The target is a TonB-dependent receptor plug domain-containing protein from Portibacter lacus.

Target sequence: MNPEPSVDLVGHLRKFSGVRINGQGRSAQVFIRSQNKGESKVAFFVDGKQMYSFADTYVLVSGTKLEYIEVLKDPGDVAFYGVRGSEGVINIKTR

Its site includes an exposed strand edge, a patch of aromatic side chains and several acidic residues. The binder, a 63-residue minibinder, meets it with two helices and a short C-terminal strand.

Starting design: MMTKEEIKESYKKKLLKERDKALEEARENGSGDEDEINQYYNERWRDFREELGLDSSEIIRIN

Predicted starting complex, target first:
Amino acid sequence: MNPEPSVDLVGHLRKFSGVRINGQGRSAQVFIRSQNKGESKVAFFVDGKQMYSFADTYVLVSGTKLEYIEVLKDPGDVAFYGVRGSEGVINIKTR
Amino acid sequence: MMTKEEIKESYKKKLLKERDKALEEARENGSGDEDEINQYYNERWRDFREELGLDSSEIIRIN
């Protein structure tokens, strides 16, 4: 264990108990809830903007300071974001 | 008397209507920042869920 690890977006996301991650860096696949197979269905938002992909999200926030990350998995709460078929929402606020 | 879950659902519908109207006005005027509008309503929605004690989201604040 490194005493002073560089913490990127993937590193922050690993802190959430409801989040499972395969891989690392911009190529990582991020899952919420029991995603058994296939592609990630998580929707990402940065400062209110829905991102096209995790890779785009990763790149965008690499050069920014983050204020908070919020993970939503309750279907009623997720529905507020209007993301059909999503298994969850990761909402990111920058400074 | 409404249950907390019924109050939560009612408020969610109210916020969605307000947000959709604000977004429509921003598009028509070309002056509003849609991303800022979305973020404002996302935070109001979270704040309300927290106030009711019905928020199951996880949040990590980064220094």
């Amino acid at each position: 264990m490194n005493p002073e690890p560089s913490v990127d977006l993937v590193g922050h996301l690993r802190k959430f108990s409801g989040v499972r991650i395969n891989g690392q860096g911009r190529s990582a696949q991020v899952f919420i809830r029991s995603q058994n197979k296939g592609e990630s269905k998580v929707a990402f938002f940065v400062d209110g903007k829905q991102m096209y992909s995790f890779a785009d999200t990763y790149v965008l926030v690499s050069g920014t300071k983050l204020e908070y990350i919020e993970v939503l998995k309750d279907p009623g709460d997720v529905a507020f974001y209007g993301v059909r078929g999503s298994e969850g929402v990761i909402n990111i606020k920058t400074r | 008397m409404m249950t907390k879950e019924e109050i939560k659902e009612s408020y969610k519908k109210k916020l969605l209507k307000e947000r959709d109207k604000a977004l429509e006005e921003a598009r028509e005027n070309g002056s509003g920042d849609e991303d800022e509008i979305n973020q404002y309503y996302n935070e109001r929605w979270r704040d309300f869920r927290e106030e009711l004690g019905l928020d199951s989201s996880e949040i990590i604040r980064i220094n």

All structures and all judgments of binding here are computed, not measured. Each candidate is compared with its parent, the best design so far.

## R19→K and Q39→D

Binder R19, in the first helix, hydrogen-bonds to the backbone of target F80. Q39, in the second, touches target D47 and K93 and hydrogen-bonds to Y68 and the G48 backbone. Prediction places this candidate far below the parent.

K19 keeps the backbone bond, but D39 touches only target K49. A shorter, acidic side chain may be unable to replace glutamine's hydrogen bonds, though neither substitution is tested alone.

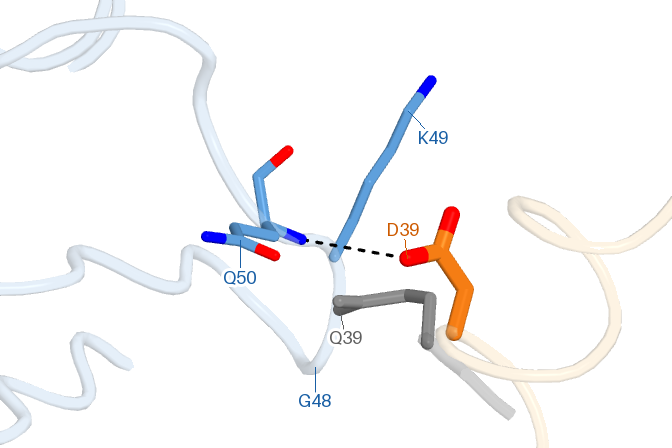
Q39→D near target G48, K49 and Q50, with the old binder laid onto the new pose (old side chain gray, new orange, target blue). In every panel, a dashed line is a polar contact in that particular model; the text goes by what most predictions agree on, which may be fewer bonds.

## R49→M

Binder R49, in the second helix, forms salt bridges with target E70 and D77. The predicted interaction suffers badly with methionine.

The candidate cannot be placed reliably on the target. Methionine is long but neutral, so the acidic pair probably loses a needed countercharge.

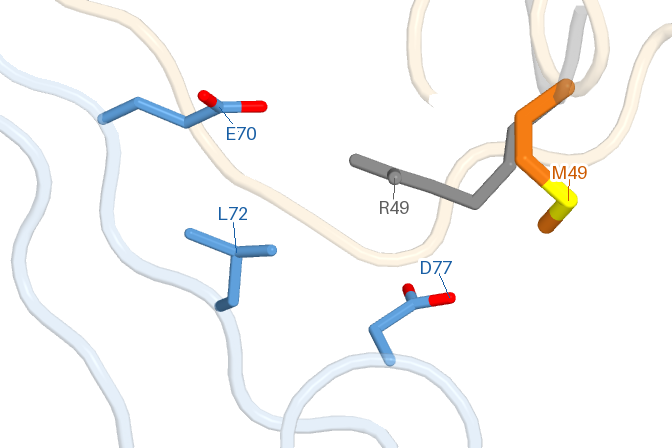
R49→M with target E70, L72 and D77.

## D55→E and S57→Y

In the binder's loop, D55 lies near the like charges of target E70 and D77, while S57 hydrogen-bonds to E70 and touches L72. This variant is predicted to lose much affinity.

E55 has no lasting contact. Y57 rests against target E70 and L72 without the hydrogen bond. That loss or the ring's bulk may matter, but the substitutions' effects cannot be separated.

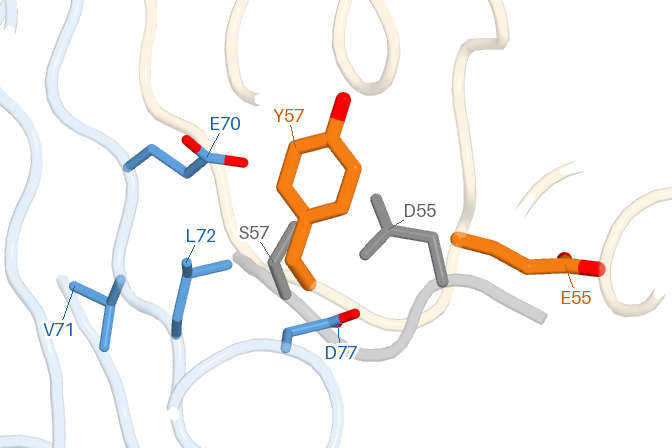
S57→Y and D55→E with target E70, V71, L72 and D77.

## Q39→T and R46→V

Consider these second-helix substitutions. Binder Q39 and R46 both hydrogen-bond to target Y68, and R46 also forms a salt bridge with E70. Predicted affinity is greatly lowered.

No dependable complex emerges. Both replacements are short and β-branched, which could cost polar contacts and helix stability together.

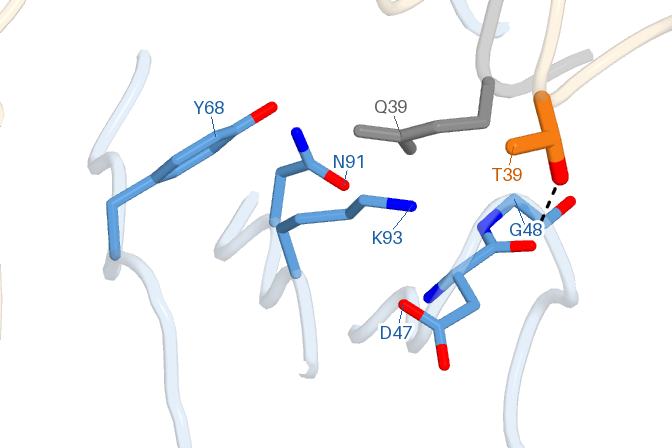
Q39→T with target D47, G48, Y68, N91 and K93.

## I59→T and I60→V

On the binder's strand, I59 lies against target Y68 and E70. I60 touches target K15 and F16 and pairs with the I69 backbone. These substitutions are predicted to hinder binding.

V60 retains those contacts, while T59 no longer reaches target E70. Both side chains shrink, so less buried nonpolar surface is a plausible cause.

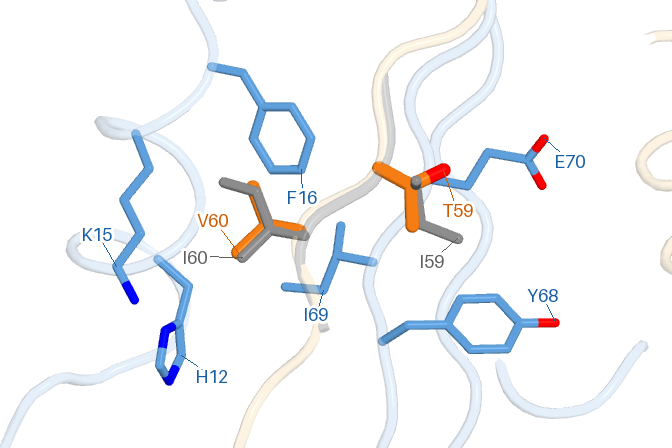
I60→V and I59→T with target H12, K15, F16, Y68, I69 and E70.

## S56→I

Binder S56, in the loop, only grazes target D74 and D77. With isoleucine, modelled association is strongly disfavored relative to the parent.

I56 just brushes target D77, and binder Q39 and Y41 lose contact with target K93 and F80, respectively. The local contacts do not explain so large a drop.

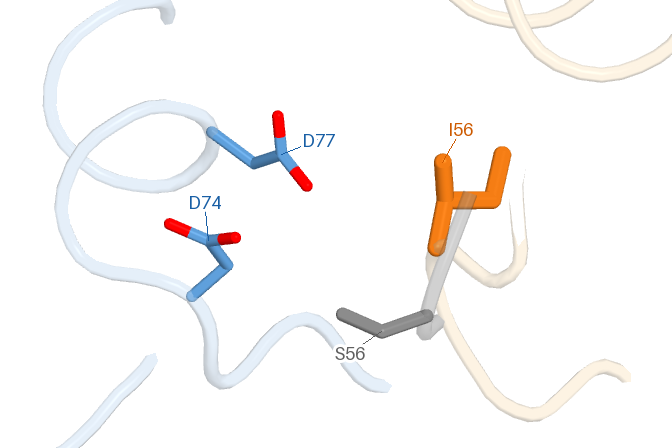
S56→I with target D74 and D77.

## E58→M

Binder E58, on the strand, touches target F16, hydrogen-bonds to S17 and G18, and pairs with the V71 backbone. The calculation ranks methionine below the parent.

M58 keeps the pairing and lies against target F16, S17 and V71. It cannot replace the carboxylate's hydrogen bonds, which likely accounts for the decline.

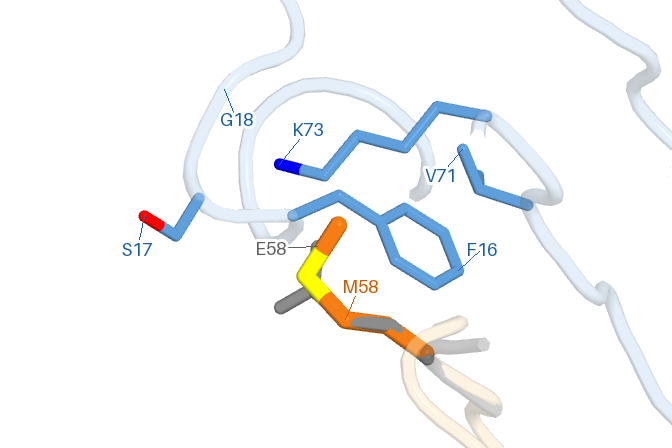
E58→M with target F16, S17, G18, V71 and K73.

## R49→Y

Tyrosine replaces the binder arginine that bridges target E70 and D77. The modelled interaction suffers severely.

As with methionine, the binding geometry is uncertain. A hydroxyl-bearing ring apparently cannot stand in for the positive charge either.

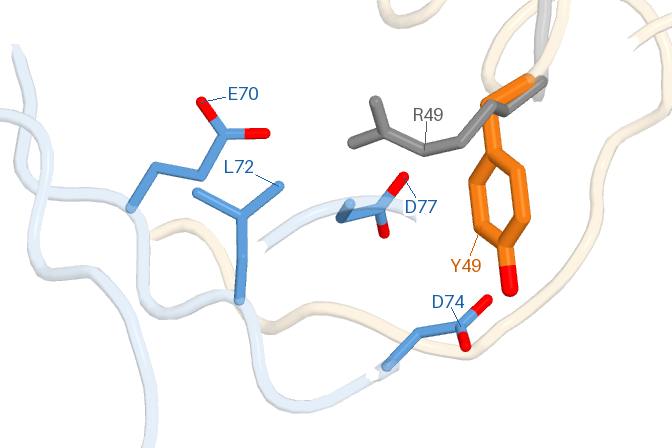
R49→Y with target E70, L72, D74 and D77.

## I59→F

Binder I59 lies against Y68 and E70 on the target's strand. The phenylalanine variant gains predicted affinity and becomes the parent.

F59 touches the same residues, and binder R61 gains a salt bridge with target E67. The broader ring probably covers target Y68 better, consistent with the decline when threonine was part of a candidate.

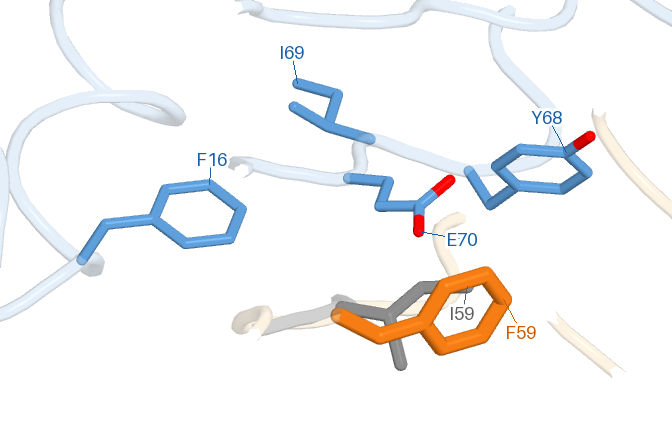
I59→F with target F16, Y68, I69 and E70.

## L15→P and E58→D

Binder L15, in the first helix, rests on target F80, and E58 hydrogen-bonds to target S17 and G18. With both replaced, computed affinity falls sharply.

The prediction yields no trustworthy arrangement. Proline may break the helix, and aspartate may fall short of glutamate's partners. Either could be responsible.

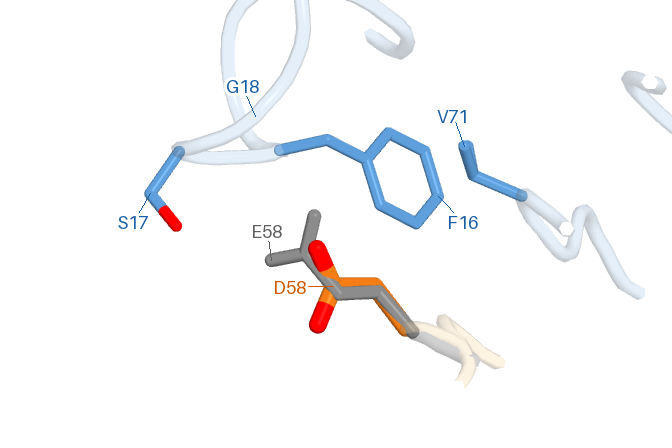
E58→D with target F16, S17, G18 and V71.

## R46→A and I62→L

Binder R46 forms a salt bridge with target E70. I62, just past the strand, touches target H12, L66 and I69 and bonds to the E67 backbone. Together, the substitutions are predicted to be roughly binding-neutral, and the parent stays.

L62 preserves these contacts. A46 only skims target Y68, Y81 and N91, while binder K12 gains a salt bridge with target D77. The R46 bridge thus seems dispensable, at least in this combination.

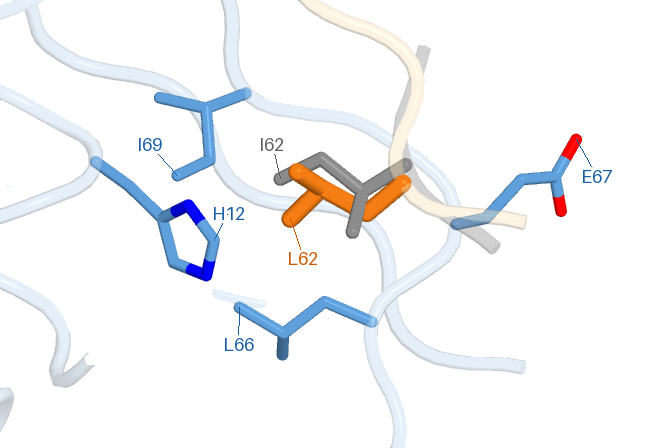
I62→L with target H12, L66, E67 and I69.

## S57→E and R61→I

Binder S57 hydrogen-bonds to target E70, and R61 forms a salt bridge with target E67. For this candidate, predicted association is heavily disfavored.

Its placement is unreliable. One substitution puts a negative charge beside an acid and the other removes a countercharge, so both could worsen the electrostatics.

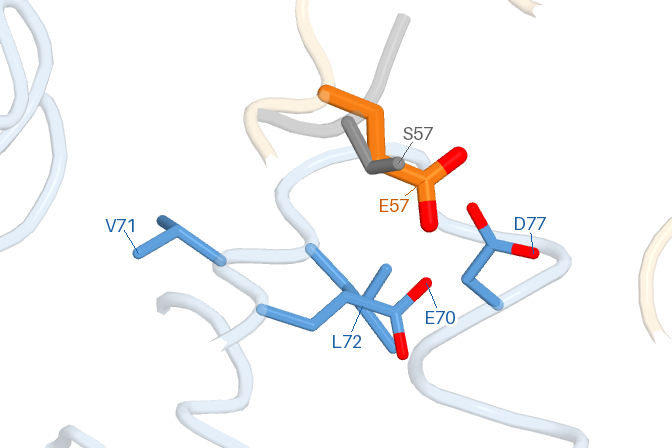
S57→E with target E70, V71, L72 and D77.

## N42→I

Binder N42, in the second helix, touches target Y81. Modelling puts isoleucine below the parent.

I42 still touches only target Y81, and binder N38 gains a hydrogen bond to the target's G48 backbone. These contacts leave the decline unexplained.

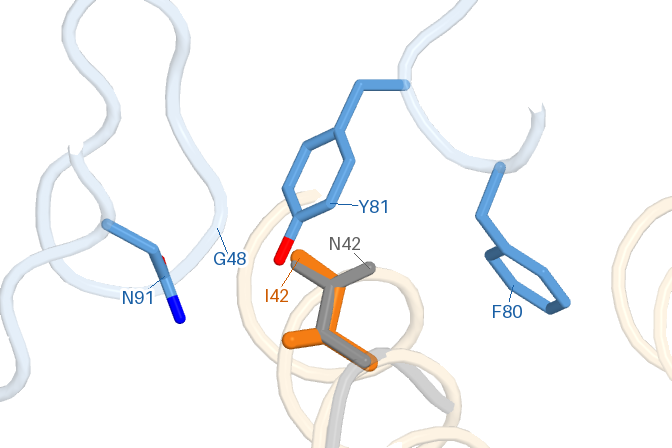
N42→I with target G48, F80, Y81 and N91.

## Y41→F and R46→L

In the second helix, binder Y41 leans on target F80 and R46 pairs with target E70. The computed interaction suffers greatly.

F41 scarcely reaches target F80, and L46 lies against Y68, N91 and K93. Since the alanine candidate tolerated losing the salt bridge, leucine's bulk or the weakened F80 contact is a likelier cause.

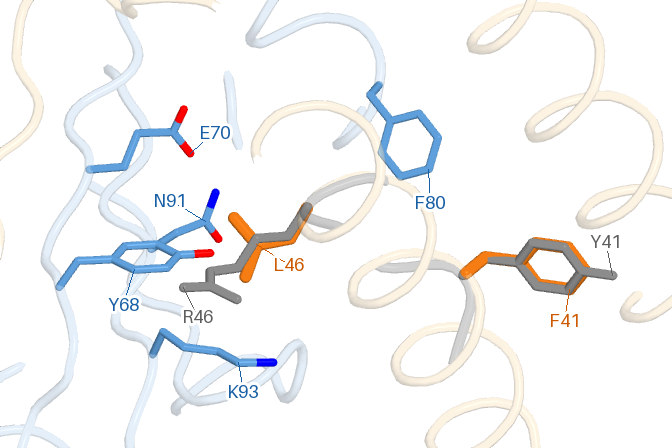
R46→L and Y41→F with target Y68, E70, F80, N91 and K93, the old binder laid onto the new pose.

## L16→I and N42→I

Binder L16, in the first helix, rests on target F80, and N42 touches target Y81. This variant is predicted to gain affinity and becomes the parent.

I16 stays on target F80, while I42 now reaches F45 and N91 as well as Y81. Binder N38 and R46 gain hydrogen bonds to target G48 and Y68, respectively. Because N42→I alone ranked lower, I16 may help seat the helices so that I42 fits. L16→I is not tested alone.

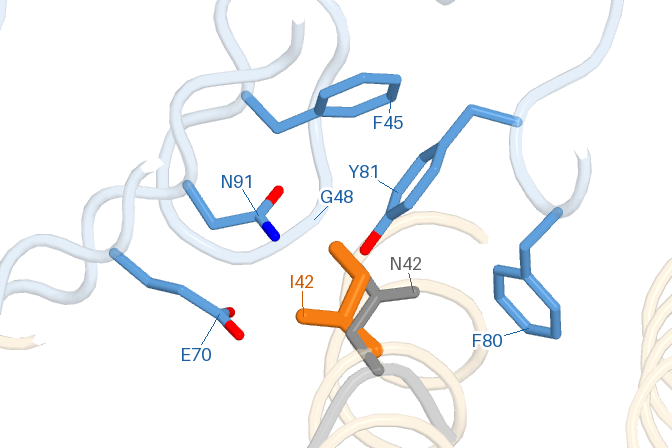
N42→I with target F45, G48, E70, F80, Y81 and N91.

## E58→N

Consider asparagine for binder E58, which hydrogen-bonds to target S17 and G18. Expected affinity is lowered.

N58 keeps the contact with target F16 and the V71 pairing, but loses those hydrogen bonds, as methionine did. Binder I42 also loses target F45 and N91. Glutamate's reach and charge together appear to suit this spot.

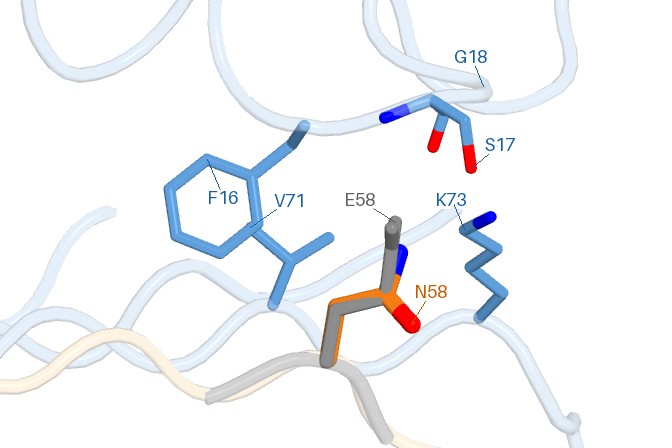
E58→N with target F16, S17, G18, V71 and K73.

## What the target wants

The best design carries L16→I, N42→I and I59→F. It ranks far above the start in predicted binding, with a confidently modelled interface.

Final design: MMTKEEIKESYKKKLIKERDKALEEARENGSGDEDEINQYYIERWRDFREELGLDSSEFIRIN

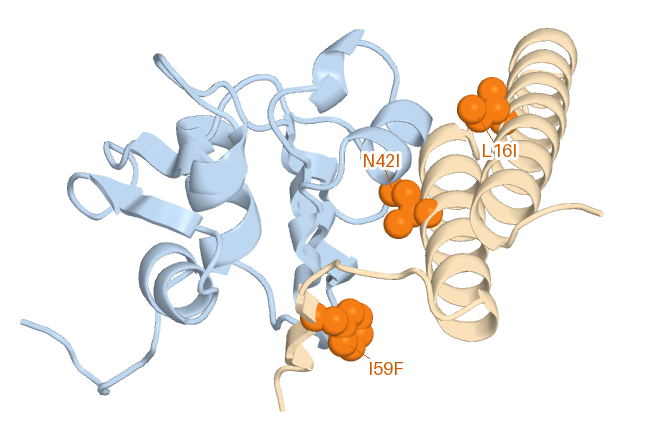
The whole final complex, target pale blue and binder pale orange, with side chains that differ from the start as orange spheres.

The predictions favor a binder strand paired with target E67, I69 and V71. Along it, they favor glutamate at 58 for target S17 and G18, and phenylalanine at 59 over target Y68. Isoleucine at 60, arginine at 61 and isoleucine or leucine at 62 complete this edge in the models.

On the helices, they favor arginine at 49 for target E70 and D77. Binder L15, I16, Y41 and W45 surround target F80, and isoleucine at 42 is favored only alongside I16. Position 46 can go without its charge in at least one combination.

The predictions disfavor neutral residues at 49, methionine or asparagine at 58, and isoleucine at 56. Paired substitutions give more tentative warnings against shortening Q39, enlarging S57, shrinking the strand's nonpolar side chains, or putting proline in the first helix.